# Redesigning a helical minibinder against ribosomal protein uS15

The target was uS15, a small ribosomal subunit protein from Candidatus Berkelbacteria, or possibly one domain of it.

Target sequence: MPAKNPAAKPAAKKSTPAPKKKVAPKAPVSLVEQYRTHKTDTGSTEVQIAQLTDQVEELAKHLKKHGKDQDSRRGLLMMVGKRRRLLNYLKKSNEDRYKEVVVDLKLRK

The site was mostly helical, with a loop at one end. Its nonpolar side chains lay among many arginines and lysines. The binder was a 67-residue minibinder that met this surface with two helices.

Starting binder: NAELEAEYRRLARQFVEISPALIDLMNKIAAGESEDEEEDDRRVDRYEAQLEAINARLDELKALLAQ

Predicted structure:
């Protein structure tokens, strides 16, 4: 009856965003491959957070002058929510990268 | 209708006043300057809900004012 390895099956998770696999086998194959795959930095999570931060601040300034612009209000709310979700995702999945973004956000002032 | 128009202007102003407060709070959390991130995340939730309610009412008022 002894078990087999209950530890082998850690109670995984209840919020199963299940990923595509924890990327555990993703030992960074090579720096060149990683760099080249993310050459479109515009798609990386850190770049999106930086862009959304700029866009949110710009939309808030725009709304100060054009407070009746409903498309801008909706855009602001969508971007704020997306930025928050990306930051939360990054904090959970790659804390070192999250800390780099935190430093960048402080330096934008 | 003057009353609906006045409400629209007041809510639009509120949206503009609350948005920077939300953005500043989110930036504070992201910069690691929050002393209690769970509490500040709840404040973000409250700000977001407030802005969403204001936006929904503004959309409703615009429809009412357009008939």
């Amino acid at each position: 009856m002894p078990a087999k390895n209950p530890a082998a099956k850690p109670a995984a998770k209840k919020s199963t965003p299940a990923p595509k696999k924890k990327v555990a086998p993703k030992a960074p194959v090579s720096l060149v491959e990683q760099y080249r795959t993310h050459k479109t930095d515009t798609g990386s999570t850190e770049v999106q957070i930086a862009q959304l931060t700029d866009q949110v601040e710009e939309l808030a300034k725009h709304l100060k002058k054009h407070g009746k612009d409903q498309d801008s209000r909706r855009g602001l709310l969508m971007m704020v929510g997306k930025r928050r979700r990306l930051l939360n995702y990054l904090k959970k999945s790659n804390e070192d990268r999250y800390k780099e973004v935190v430093v960048d956000l402080k330096l934008r002032k | 209708n003057a009353e609906l128009e006045a409400e629209y202007r007041r809510l639009a102003r509120q949206f503009v006043e609350i948005s920077p407060a939300l953005i500043d709070l989110m930036n504070k959390i992201a910069a690691g300057e929050s002393e209690d991130e769970e509490e500040d995340d709840r404040r973000v939730d409250r700000y977001e809900a407030q802005l969403e309610a204001i936006n929904a009412r503004l959309d409703e008022l615009k429809a009412l004012l357009a008939q």

All structures and binding predictions here came from computation, not measurement. Each design was made from, and compared with, the best one so far, called the reference. All changes were in the binder.

## Design 1

E48Q+N55S increased predicted affinity and became the reference. Both changes were in helix 2. Q48 traded a salt bridge with target R84 for a hydrogen bond and packed against target V80, a neighbor that may suit a neutral amide better. The smaller S55 gave up packing on target L77 but kept hydrogen bonding to target R73 and added a backbone bond to it.

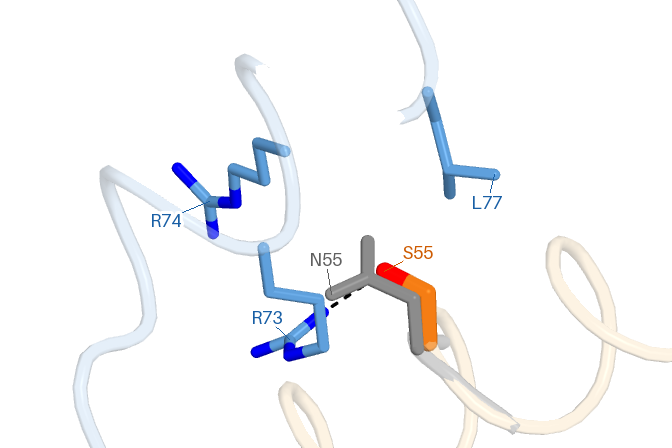
N55S near target R73, R74 and L77, with the old side chain gray, the new one orange and target residues blue. These views use one predicted model apiece and draw its polar contacts as dashes; the description keeps to bonds found in a majority of the models.

## Design 2

With F15Y+L22I+K28D, predicted affinity decreased sharply, and no reliable pose emerged. In helix 1, F15 had rested against target L63, R73, L76 and L77, L22 had met target V80, and K28 had only grazed target K109. A tyrosine hydroxyl may fit poorly among those leucines, though the changes could not be separated.

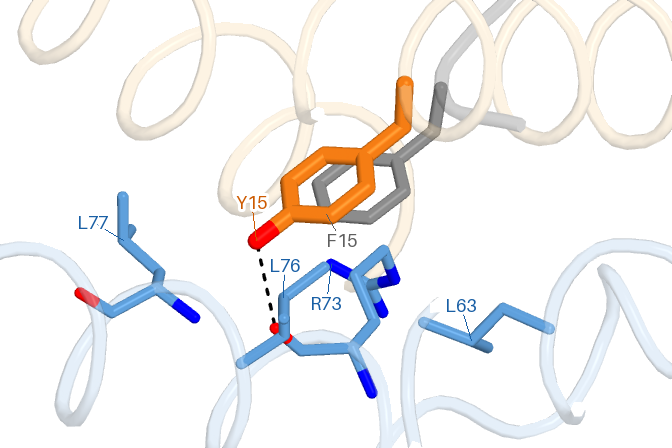
F15Y with target L63, R73, L76 and L77.

## Design 3

R9K+A12V+L22E brought a large decrease in predicted affinity. K9 lost a faint contact with target K68, while V12 packed more closely on target G67. E22 scarcely reached target V80, and binder M26 lost that contact too. Putting a charge beside the valine was plausibly costly, despite a new salt bridge from binder E33 to target K106.

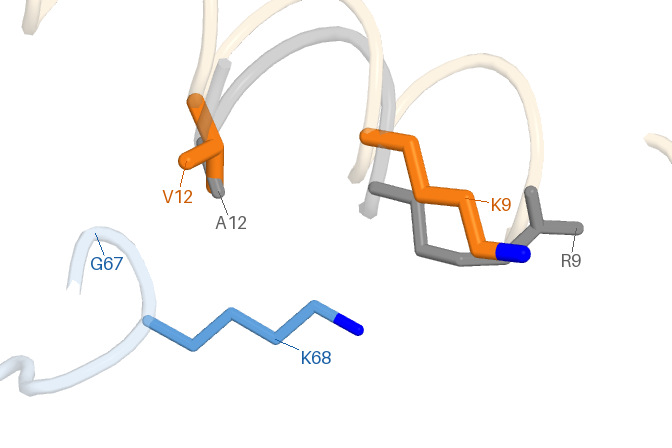
A12V and R9K beside target G67 and K68.

## Design 4

Predicted affinity increased with Y8Q+D41N+E52R, which became the reference. Q8 dropped the tyrosine's contacts with target K68 and Q70, N41 still hydrogen bonded to target R84, and R52 only brushed target L77, as the glutamate had. The backbone of binder A30 gained a hydrogen bond to target Y98, while binder N27 lost one to target E57. These contacts did not readily explain the gain.

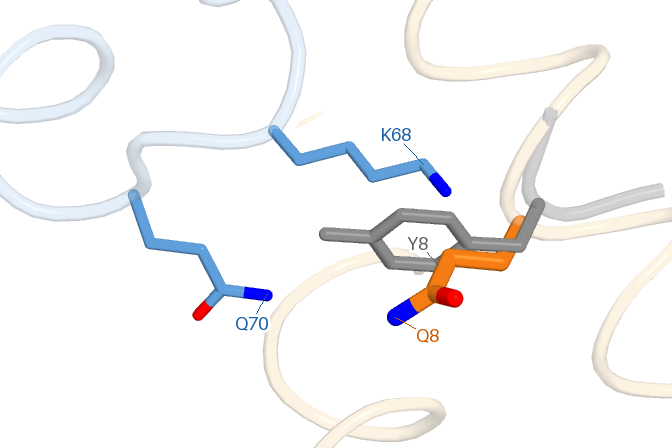
Y8Q beside target K68 and Q70.

## Design 5

Q48T+S55Y+L58E decreased predicted affinity steeply and left no dependable pose. Q48 had hydrogen bonded to target R84, and S55 and L58 had both packed on target R73. Threonine may have been too short to keep the first contact, and tyrosine too bulky for the serine's place.

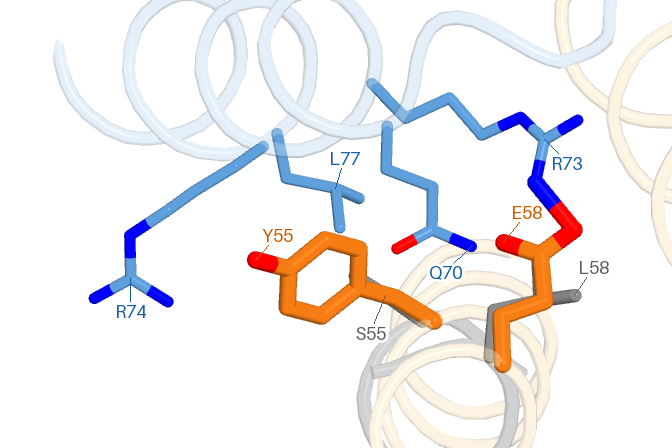
S55Y and L58E with target Q70, R73, R74 and L77.

## Design 6

For V44D+D59E+K62N, predicted affinity decreased greatly. D44 replaced packing on target R84 with a salt bridge, while binder M26 and N41 lost their contacts with that arginine. E59 kept a salt bridge to target R74 but not R73, and N62 hydrogen bonded to target Q70 instead of packing on it. The new charge pair may have been a poor exchange for the contacts around R84.

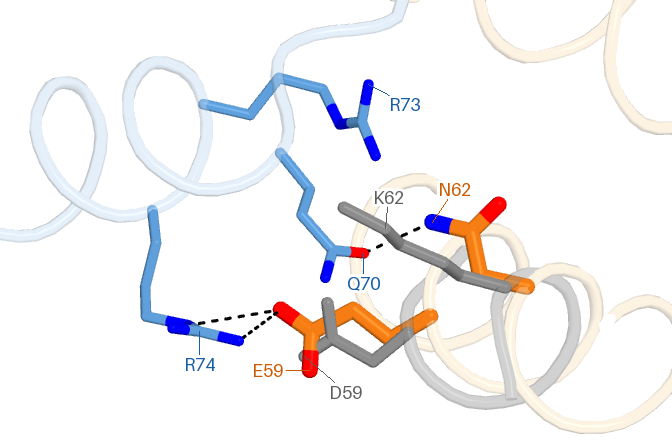
D59E and K62N with target Q70, R73 and R74.

## Design 7

A large decrease in predicted affinity followed R9Q+V16Q+D45A. Q9 made no lasting contact, and Q16 added backbone hydrogen bonds to target L63 and K64, where valine had only packed. A45 could not keep the salt bridge to target R84, and binder N41 lost its bond there too. Stripping these partners from the arginine was a plausible cause.

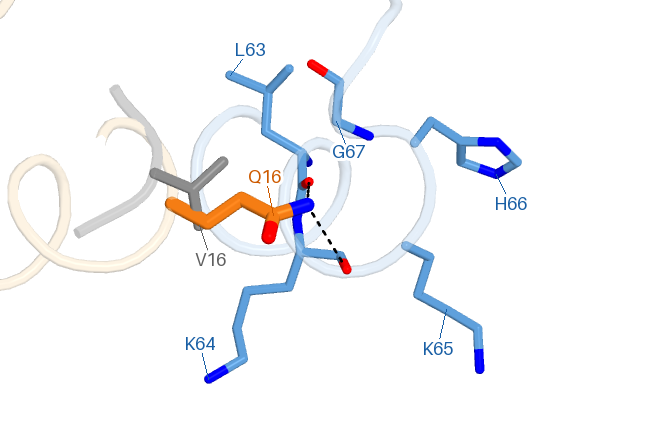
V16Q beside target L63, K64, K65, H66 and G67.

## Design 8

Q48E+L51F decreased predicted affinity substantially. E48 restored the original salt bridge to target R84, and F51 packed on target L77 as leucine had. Binder S55 no longer packed on target R73, and the bond from binder A30 to target Y98 disappeared. The larger ring may have unsettled the fit, or the returning charge may have been unfavorable.

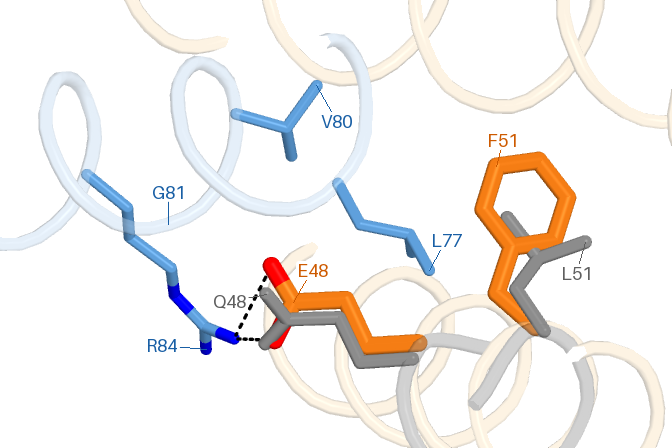
Q48E and L51F with target L77, V80, G81 and R84.

## Design 9

Predicted affinity decreased heavily with F15W+L22Q+N41L. The binder adopted a different pose, with W15 on target Q70, away from the leucines that phenylalanine had contacted. Q22 moved from near target V80 to hydrogen bond with target R73, and L41 replaced a hydrogen bond to target R84 with packing. Tryptophan may not have fitted the phenylalanine's site.

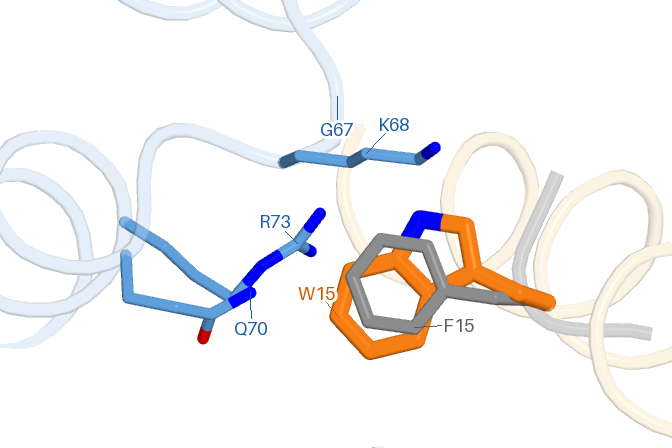
F15W with target G67, K68, Q70 and R73, with the old binder laid onto the new pose.

## Design 10

A12I+V16N+M26I, all in helix 1, increased predicted affinity and became the reference. I12 packed on target G67, which alanine had hardly reached. N16 kept contact with target K64 but not L63, and I26 with target R84 but not V80. Binder L22 now packed on V80, and binder S55 moved its hydrogen bonds from target R73 to Q70. Isoleucine may have filled space beside the glycine, although valine's similar contact had not rescued design 3.

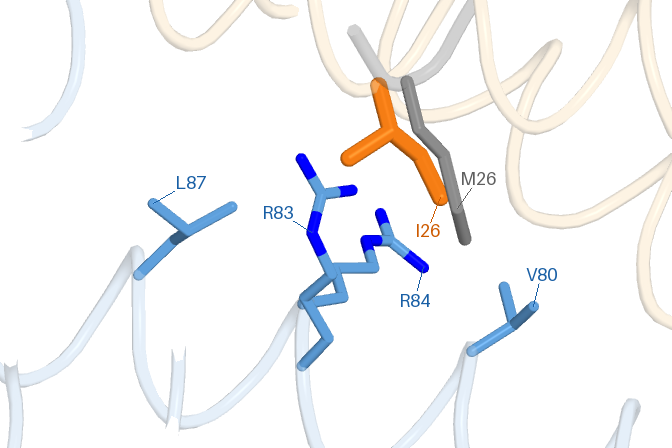
M26I with target V80, R83, R84 and L87.

## Design 11

F15D+A30R+A31D caused a steep decrease in predicted affinity. The pose shifted, and none of the new residues held a contact. The phenylalanine's packing was lost, along with the alanines' contacts to target Y98 and K106. A short, charged aspartate was probably a poor substitute for a ring against leucines.

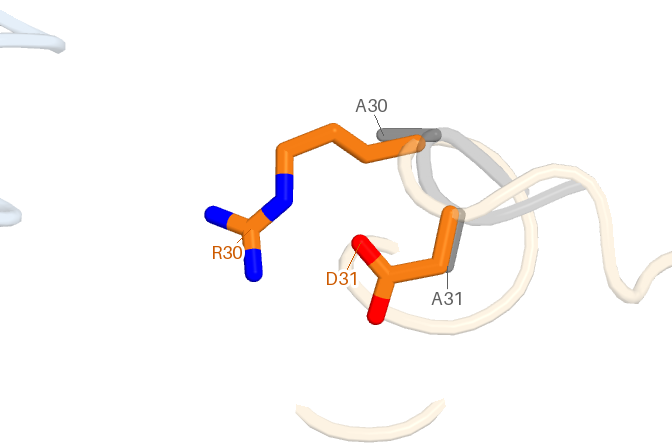
A30R and A31D, with the old binder laid onto the new pose and no target residue close enough to draw.

## Design 12

Q48M+R52W left predicted affinity essentially unchanged, so the reference stayed. M48 gave up the hydrogen bond to target R84 and only skimmed target L77, V80 and G81. W52 packed on target L77 and M78, where arginine had done little. This added nonpolar contact may have offset the lost bond.

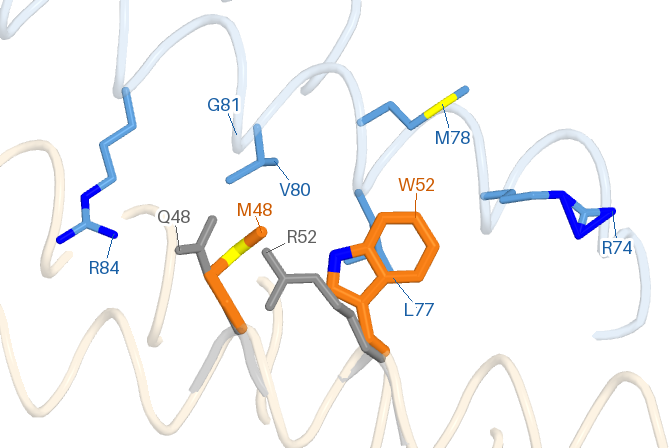
Q48M and R52W with target R74, L77, M78, V80, G81 and R84.

## Design 13

With I12E+E33Y+V44E, predicted affinity decreased considerably. E12 lost the packing on target G67, and binder Q8 and N16 lost their contacts nearby. Y33, in the binder's loop, exchanged a salt bridge to target K106 for packing. E44 added a salt bridge to target R84, but as in design 6, an acid here coincided with binder residue 26 leaving that arginine.

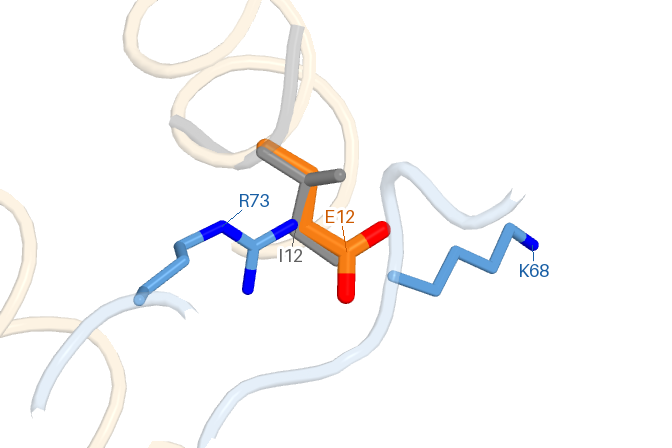
I12E near target K68 and R73, with the old binder laid onto the new pose.

## Design 14

F15M+I29L+A30V decreased predicted affinity greatly, and no pose could be trusted. F15 had packed on target R73, L76 and L77, while I29 had grazed target Y98 and A30 had bonded to it through the backbone. Flexible methionine may not have replaced the flat ring, or valine may have crowded the tyrosine.

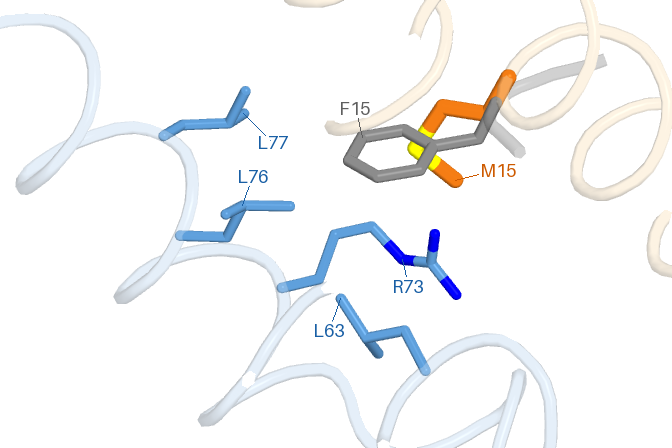
F15M with target L63, R73, L76 and L77, with the variant laid onto the earlier design's pose.

## Design 15

Predicted affinity decreased sharply for I12R+L51Y+L58R, again without a credible pose. The three original side chains had packed on target G67, L77 and R73, respectively. The new arginines may have been repelled by this basic surface, and tyrosine may have been too large at position 51.

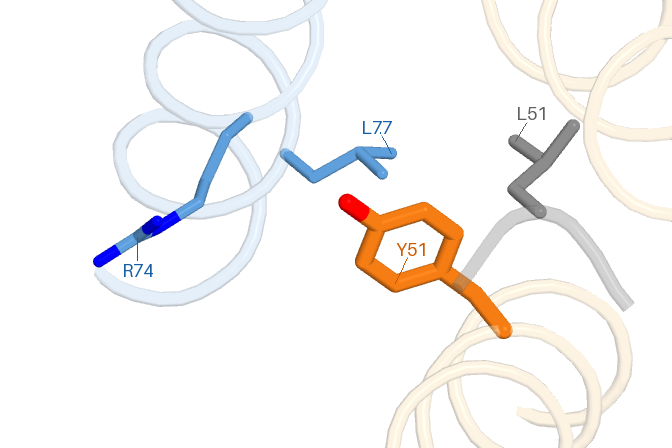
L51Y beside target R74 and L77.

## Design 16

L22S+L58F made no appreciable difference to predicted affinity and was not carried forward. S22 lost contact with target V80, while F58 kept the packing on target R73 and extended it to Q70. Either the effects balanced, or L22 mattered less than the earlier losses suggested.

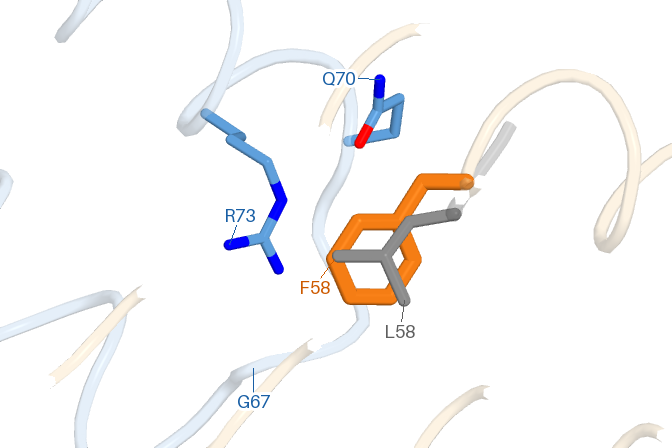
L58F with target G67, Q70 and R73.

## The final binder

Design 10 was the best overall, with a confidently modelled interface and a large increase in predicted affinity over the start. It carried Y8Q+A12I+V16N+M26I+D41N+E48Q+E52R+N55S.

Final binder: NAELEAEQRRLIRQFNEISPALIDLINKIAAGESEDEEEDNRRVDRYQAQLRAISARLDELKALLAQ

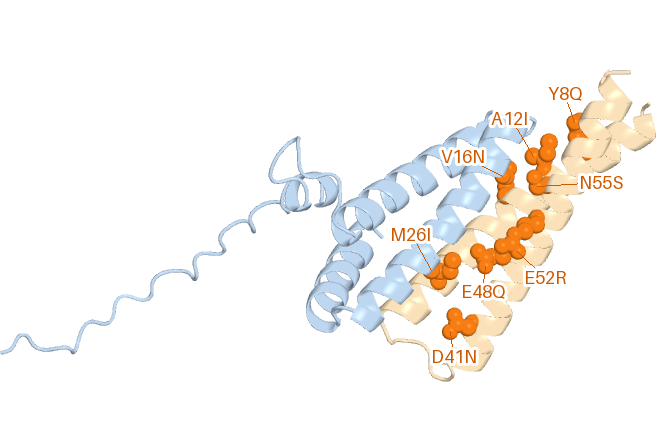
The final complex, with the target pale blue, the binder pale orange and side chains that differ from the start as orange spheres.

## What this target wants

Because changes always came in groups, preferences at single positions remained inferences.

The predictions favored a nonpolar center, with binder F15 against target R73, L76 and L77, and binder L51 against L77. Every design that replaced either fared much worse. They also favored binder I12 against target G67 and an uncharged leucine or phenylalanine at binder position 58, against target R73. Positions 22 and 52 allowed some variety.

Around target R84, the favored arrangement was one acid, binder D45, with neutral N41 and Q48 and nonpolar I26 and V44. Methionine was tolerated at 48 alongside W52. Toward the edges, the best model kept the small binder residues S55, A30 and A31 against target Q70, Y98 and K106, respectively. Binder E33, E37 and D59 paired with target K106, K91 and R74.

The predictions argued against charges at binder packing positions 12, 15, 44 and 58, and against bulky rings at 51 and 55. Although the target was strongly basic, designs that added salt bridges to its R84 consistently decreased predicted affinity.